User: Which surface of the target, a ferrous iron transporter FeoA-like domain-containing protein, does this nanobody cover?

Target sequence: MLSRSSDAVPLPLTDPSRPVVCVKVVAGHRLRQRLADLGIVPGTELNVVRPHAPGGPLVVEVRGSRLALGQGMAHGILVVPADTDGS

Starting nanobody: QVQLQESGGGLVQPGGSLRLSCIASGRTSSISIMGWFRQVPGKERTFVSGIDLSGGITYYVNSVKGRFTISRDRAKNTVYLQMNSLKPEDTAVYYCAAYDSAVYEIYWGQGTQVTVSS

This is the structural model for those sequences.
């Protein structure tokens, strides 16, 4: 159980240089199911891949694979920094 | 490309209220989510609240739930943060943020100081 919920941020508003962990998916039924089908559920570690060119999809790395997220898919993924119990 | 202008900060006593505003101007048609972060000197900027501009879904960190309310005026490209029951730990510089989904960029305002002190 993560104790860092005060740091939860919608994925598009995160710093792309650091790994994050999904703590909640806030989306309608259809979109939540699509994210789950792609393996994005609470507990999933994600890295935002820094885009090389504007206008492309938001790309994340999940378990070594890259996934392109549609515009609305990323908004509902709430994340925290990968938890290290850092002090 | 996108300019964000915050206002509404100030000095208030514990238990008081403030309303922050953030007006977005420029090329705003691809802004899909806006929100508020806050920063205490010597610490990283941390998320406070956000709003999905397409569906109106709102997001809050736990420490502000029930006290802060984010809302929008789509006609004015403006997002508001109503801050009630303010506590000394809410003291920070508050920054408006906007995500441009066409270019995958986050834009930031200049910040507005909120100080909660007796």
């Amino acid at each position: 159980m993560l104790s860092r919920s005060s740091d939860a941020v919608p994925l598009p508003l995160t710093d792309p240089s650091r790994p994050v962990v999904c703590v909640k998916v806030v989306a309608g039924h259809r979109l939540r199911q699509r994210l789950a089908d792609l393996g994005i559920v609470p507990g999933t570690e994600l890295n935002v891949v820094r885009p090389h060119a504007p206008g492309g999809p938001l790309v994340v790395e999940v378990r070594g694979s890259r996934l392109a997220l549609g515009q609305g898919m990323a908004h509902g993924i709430l994340v925290v920094p990968a938890d290290t119990d850092g002090s | 490309q996108v300019q964000l202008q915050e206002s509404g900060g100030g000095l208030v006593q514990p238990g008081g209220s403030l309303r922050l505003s953030c007006i977005a101007s420029g090329r705003t048609s691809s802004i899909s989510i806006m929100g508020w972060f806050r920063q205490v000197p010597g610490k990283e900027r941390t998320f406070v609240s956000g709003i999905d501009l397409s569906g109106g879904i709102t997001y809050y960190v736990n420490s502000v739930k029930g006290r802060f309310t984010i809302s929008r005026d789509r006609a004015k490209n403006t997002v508001y943060l109503q801050m009630n029951s303010l506590k000394p730990e809410d003291t920070a510089v508050y920054y408006c943020a906007a995500y441009d989904s066409a270019v995958y960029e986050i834009y930031w305002g200049q910040g507005t100081q909120v100080t909660v002190s007796s």

Reply: It covers the target's N-terminal stretch from Ser6 to Leu13, the loop and strand from Gly55 to Leu58, and a patch including Gln71, His75 and Leu78. Numbering runs sequentially along each chain, without an antibody scheme. All structures and binding effects here are computed, not measured. Each mutant is compared with the parent sequence, meaning the best design so far.

User: Are threonine in place of Ser32 and arginine in place of Ile33 harmful or helpful to the complex?

Reply: Very harmful, by prediction. In CDR1, Ser32 hydrogen-bonds to target His75, and Ile33 rests on target Pro10 and Leu13. The mutant has no reliable pose, but a charge probably suits that nonpolar patch poorly.

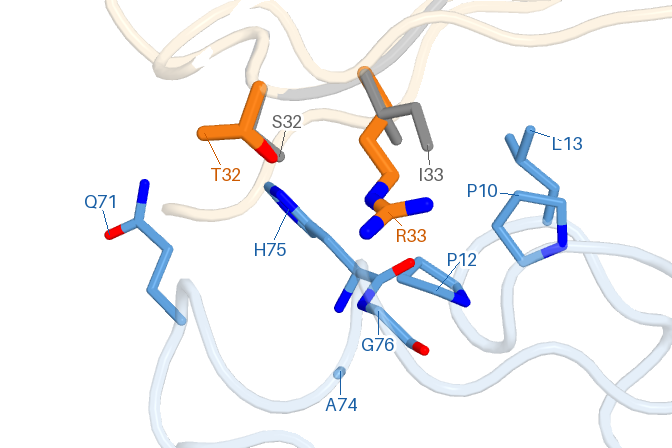
Thr32 and Arg33 overlaid on the parent's pose near target Pro10, Leu13 and His75, with old side chains gray, new ones orange and target residues blue. Dashes in these pictures mark polar contacts in a single prediction; the discussion ignores those that don't recur across predictions.

User: With leucine in place of Asp52 and valine in place of Ser101, is the complex more or less stable?

Reply: Less stable, as modelled. Asp52 in CDR2 hydrogen-bonds to target His75, and Ser101 in CDR3 to target Gln71. The placement becomes uncertain, and neither new side chain can form such bonds.

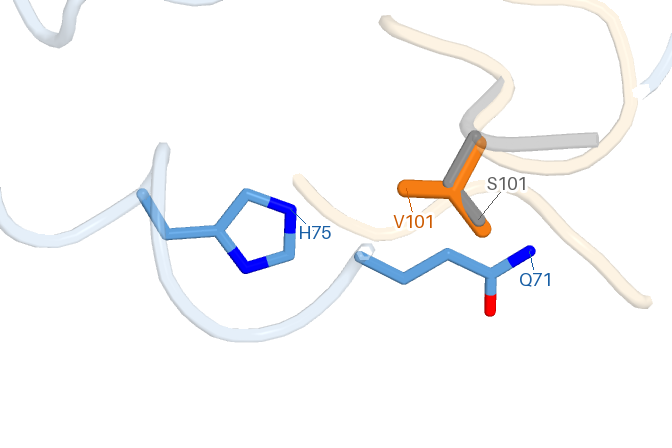
Valine in place of Ser101, with target Gln71 and His75.

User: Which way does affinity move with arginine in place of Tyr59 and tryptophan in place of Val103?

Reply: Downward, in the prediction, with no dependable pose. Tyr59 in CDR2 lies against target Pro10, Val26 and Leu78 and hydrogen-bonds to the His75 backbone. Val103 in CDR3 has no lasting contact, so losing the tyrosine is the likelier cause.

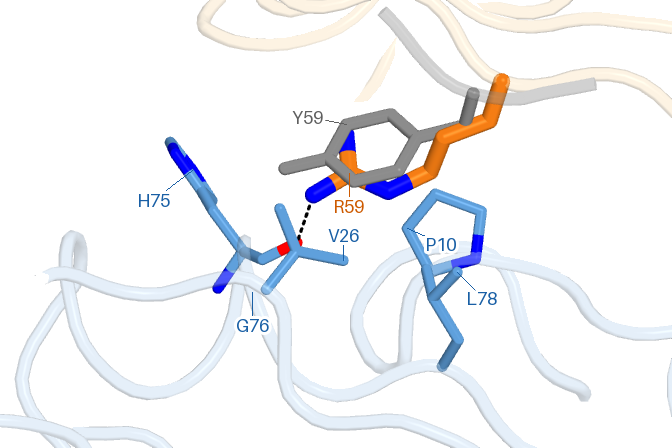
Arginine in place of Tyr59, with target Pro10, Val26, His75 and Leu78.

User: Do glutamate in place of Asp52, asparagine in place of Ile57 and methionine in place of Ile106 improve on the parent sequence?

Reply: No, they are a predicted step backward. Ile57 in CDR2 only grazes target Val26, while Ile106 in CDR3 touches target Leu13. Glutamate keeps Asp52's charge but may be too long beside target His75. Without a settled pose, the cause stays open.

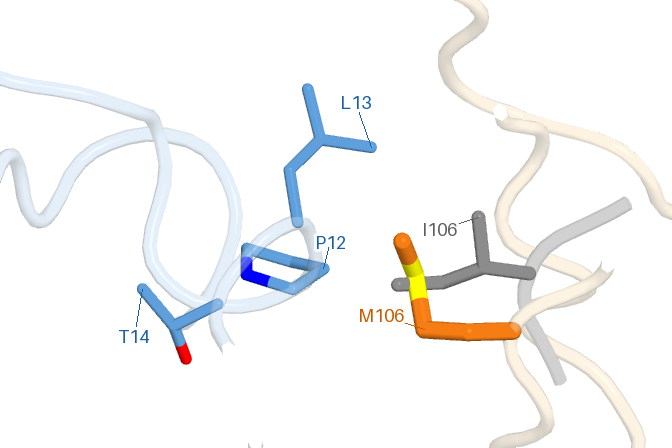
Methionine in place of Ile106, with target Pro12, Leu13 and Thr14.

User: Do methionine in place of Val103 and tryptophan in place of Tyr104 harm or help?

Reply: Neither; the prediction is roughly neutral. Met103 reaches target Pro54. Trp104 keeps the tyrosine's contact with target Leu58 and hydrogen bond to the Gly56 backbone, adding packing on Gly56 and Pro57 and a backbone hydrogen bond with Arg50. The extra contacts bring no evident gain, and the parent sequence stays.

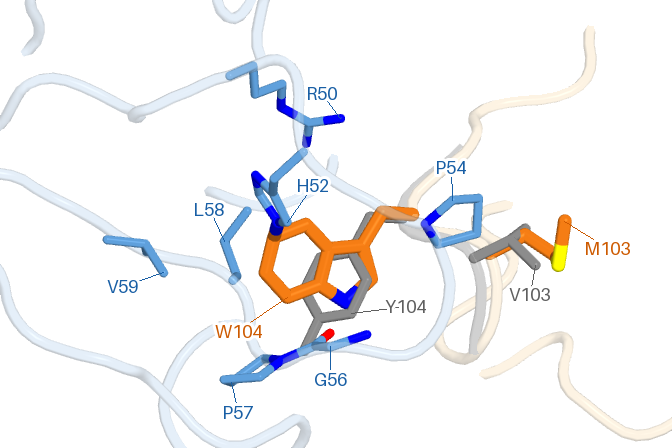
Met103 and Trp104, with target Arg50, Pro54, Gly56, Pro57 and Leu58.

User: How stable is the complex with leucine in place of Ile33, valine in place of Met34 and isoleucine in place of Val103?

Reply: More stable, as computed, so this becomes the parent sequence. Leu33 keeps target Leu13 and trades Pro10 for Pro12 and His75, while binder Ser32 gains contact with target Gln71. Position 34 stays off the interface, and Ile103 merely brushes target Pro54. Leucine bridging two patches is a plausible explanation, though it is not tested alone.

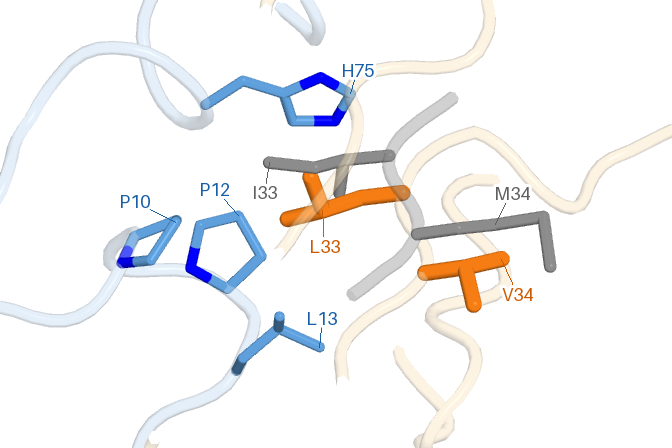
Leu33 and Val34, with target Pro10, Pro12, Leu13 and His75.

User: Where does affinity go with tyrosine in place of Asp52 and glycine in place of Ser101?

Reply: Sharply downward, by prediction, and no clear pose emerges. A bulky ring may crowd target His75 where aspartate bonds to it, and glycine lacks the side chain to meet target Gln71.

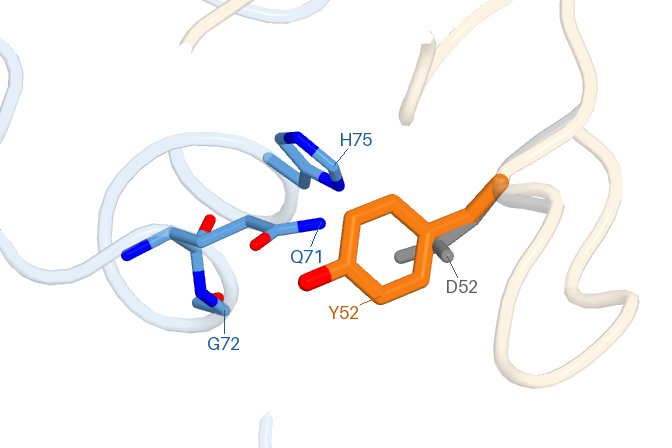
Tyrosine in place of Asp52, overlaid on the parent's pose near target Gln71 and His75.

User: Is the mutant with glutamine in place of Ser32 and threonine in place of Asp52 an improvement?

Reply: No, it is predicted to be worse. Gln32 still touches target Gln71, and Thr52 target His75, but both hydrogen bonds to His75 vanish, as does binder Leu33's contact with it. Polarity alone seems insufficient without the right reach.

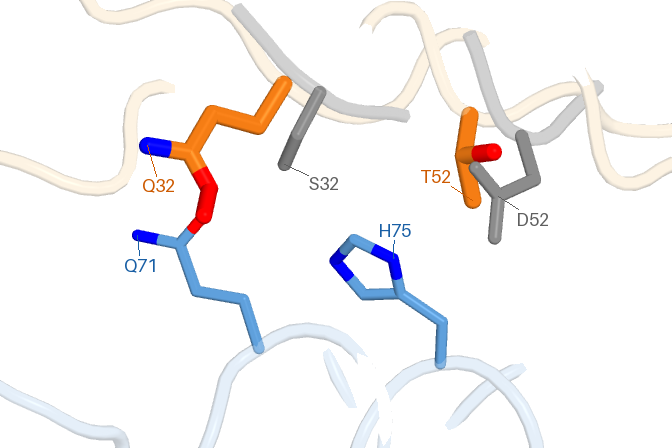
Gln32 and Thr52, with target Gln71 and His75.

User: Are tyrosine in place of Leu33 and histidine in place of Tyr59 harmful or helpful?

Reply: Strongly harmful in the model, which cannot place the mutant reliably. Tyrosine may be too large for leucine's spot among target Pro12, Leu13 and His75, and histidine too short to reach the His75 backbone.

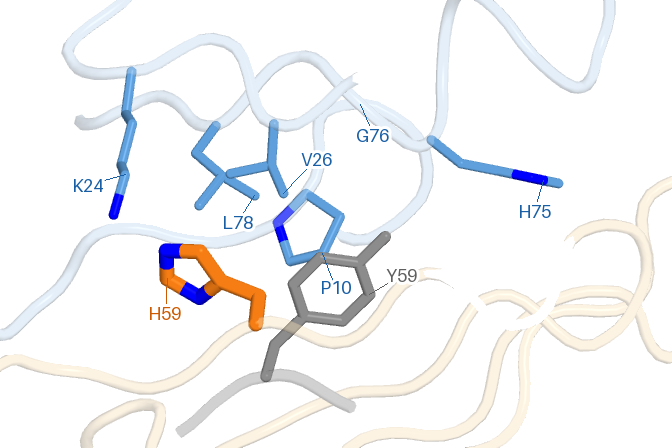
Histidine in place of Tyr59, with target Pro10, Val26, His75 and Leu78.

User: Would serine in place of Gly35 and phenylalanine in place of Tyr99 make the complex more or less stable?

Reply: Far less stable, by prediction, with no trustworthy pose. Gly35 in CDR1 skims target Leu13, and Tyr99 in CDR3 rests on target Pro12. Position 35 may lack room for a side chain, or the tyrosine hydroxyl may matter; the contacts do not settle it.

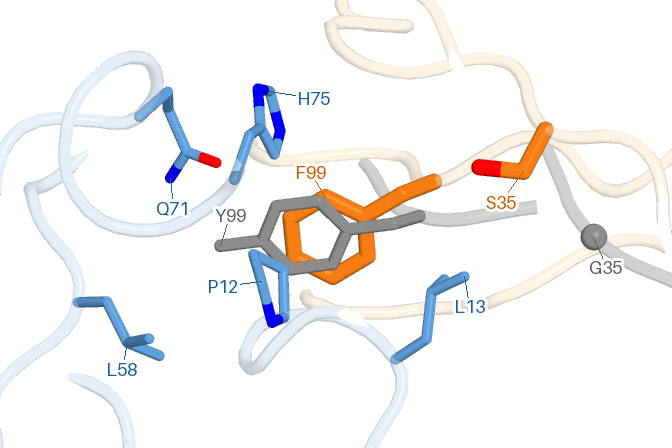
Ser35 and Phe99, with target Pro12, Leu13 and His75.

User: Which direction does affinity take with aspartate in place of Leu33 and leucine in place of Ala97?

Reply: Steeply downward, as computed, leaving the pose unresolved. Both positions face target Leu13, though Ala97 in CDR3 hardly reaches it. Burying aspartate's charge there is probably costly, and Leu97 may add crowding.

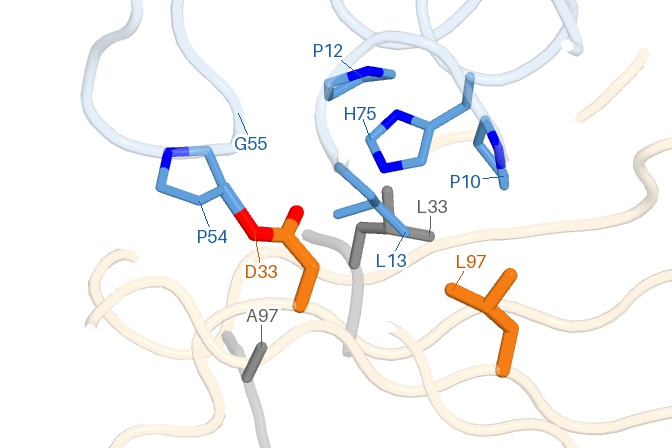
Asp33 and Leu97, with target Pro10, Pro12, Leu13 and His75.

User: Do proline in place of Asp52, arginine in place of Tyr59 and leucine in place of Tyr99 improve on the parent sequence?

Reply: No, they are a large predicted setback, without a credible pose. The mutations remove two hydrogen-bond partners of target His75 and the ring on target Pro12, so no single one can be blamed.

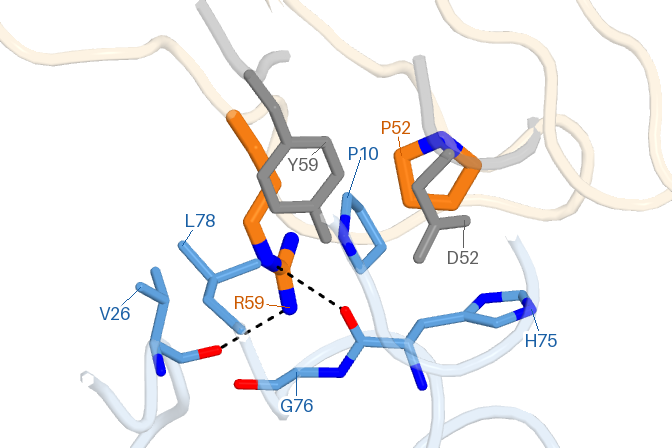
Pro52 and Arg59, with target Pro10, Val26, His75 and Leu78.

User: Do asparagine in place of Tyr104 and valine in place of Ile106 harm or help the complex?

Reply: They help, by prediction, and both are carried forward. In this parent, Tyr104 touches target Pro51 and Gly56 through Leu58, with hydrogen bonds to that stretch's backbone. Asn104 keeps only the packing against Pro57 and Leu58, and Val106 still meets target Leu13. These sparser contacts do not explain the gain.

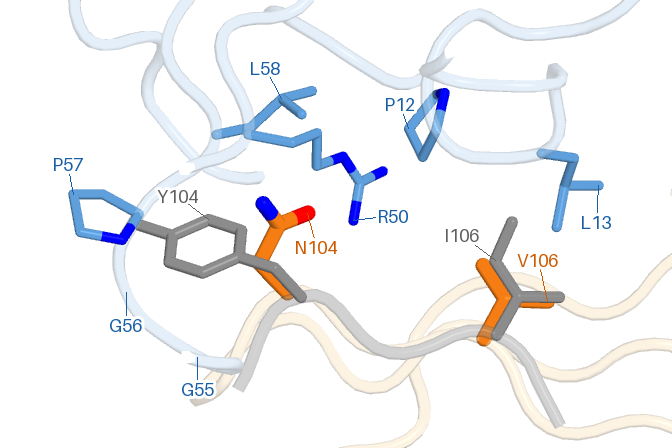
Asn104 and Val106, with target Leu13, Gly56, Pro57 and Leu58.

User: With isoleucine in place of Ser54 and serine in place of Gly55, is the complex more or less stable?

Reply: More stable, as modelled, making this the parent sequence. Neither CDR2 position had a lasting contact. Now Ile54 lightly touches target Gln71 and His75, Ser55 stays clear, and binder Tyr59 gains target Gly76. The loop may sit slightly more snugly.

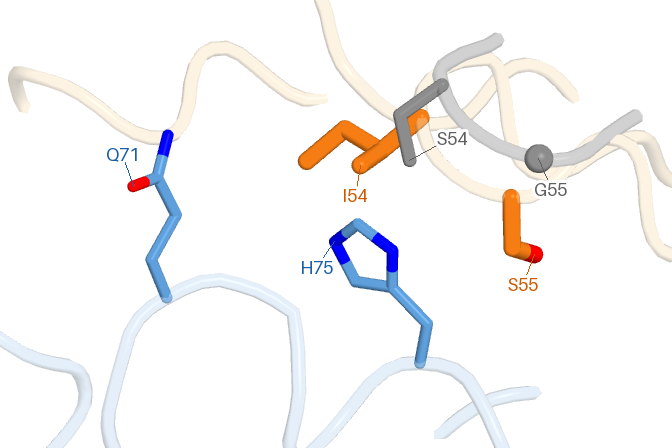
Ile54 and Ser55, with target Gln71 and His75.

User: Which way does affinity move with glutamate in place of Leu33, aspartate in place of Ile54 and aspartate in place of Asn104?

Reply: Far downward, in the prediction, with no reliable placement. Glu33 brings charge to the nonpolar target Pro12 and Leu13, and Asp54 adds more near target His75. In this parent, Asn104 hydrogen-bonds to the target Gly56 backbone, which aspartate may be unable to copy.

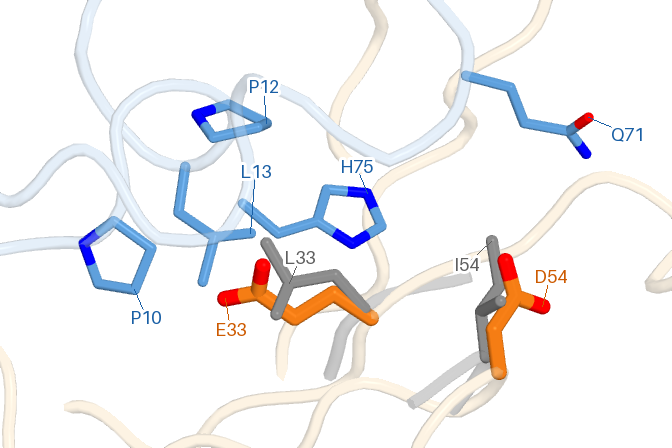
Glu33 and Asp54 overlaid on the parent's pose near target Pro12, Leu13, Gln71 and His75.

User: Is the mutant with isoleucine in place of both Ser32 and Leu33 an improvement?

Reply: No, it is predicted to be much worse. Ile32 touches target His75 but cannot hydrogen-bond to it. Ile33 returns to target Pro10 and Leu13, giving up Pro12 and His75, and binder Tyr59 loses target Val26 and Gly76. The weakened hold on His75 is a likely cause.

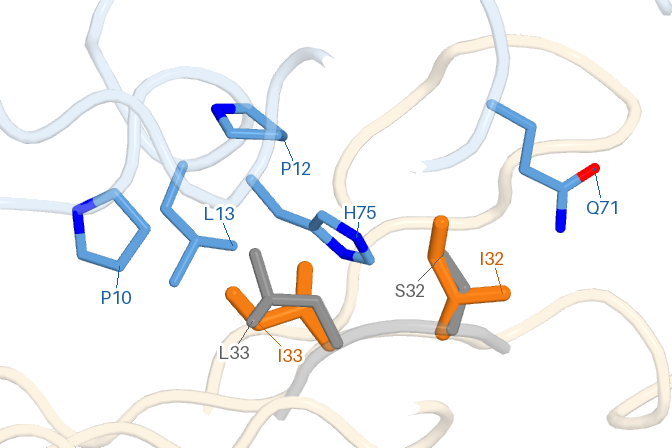
Ile32 and Ile33, with target Pro10, Pro12, Leu13 and His75.

User: Are glutamine in place of Asp52 and glutamine in place of Tyr99 harmful or helpful?

Reply: Harmful, as computed. Gln52 touches target His75 without hydrogen-bonding, while Gln99 keeps target Pro12 and gains a hydrogen bond to His75. That apparently fails to compensate, and binder Tyr59 also loses target Gly76, as Asn104 loses its bond to target Gly56.

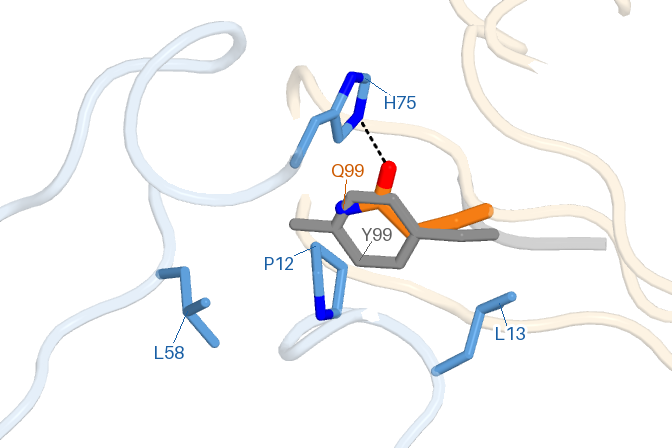
Glutamine in place of Tyr99, with target Pro12, Leu13 and His75.

User: Which design is best overall?

Reply: The one carrying Leu33, Val34, Ile54, Ser55, Ile103, Asn104 and Val106. It is predicted to bind far better than the starting nanobody, with moderate confidence in the interface.

Final sequence: QVQLQESGGGLVQPGGSLRLSCIASGRTSSISLVGWFRQVPGKERTFVSGIDLISGITYYVNSVKGRFTISRDRAKNTVYLQMNSLKPEDTAVYYCAAYDSAINEVYWGQGTQVTVSS

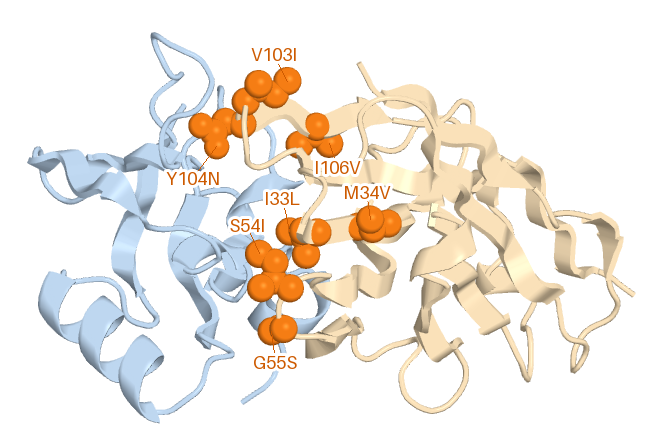
The final complex, with the target pale blue, the binder pale orange and side chains differing from the start as orange spheres.

User: What does this target want from a binder?

Reply: The predictions favor surrounding target His75 with hydrogen bonds from binder Ser32, Asp52 and Tyr59, the last also covering target Pro10, Val26 and Leu78. They favor nonpolar cover for target Pro12 and Leu13, from Leu33, the Tyr99 ring and Val106. Asparagine suffices at binder position 104, beside target Gly56 and Leu58.

The binder's framework, never mutated here, also contributes: Phe37 and Phe47 cover target Val9 and its neighbors, Val61 and Asn62 meet target Ser6, and Glu44 forms a salt bridge with target Arg18.

The predictions discourage charged or aromatic residues at binder position 33, and replacing Ser32, Asp52, Tyr59 or Tyr99. Since mutations always come in groups, each single-position preference remains an inference.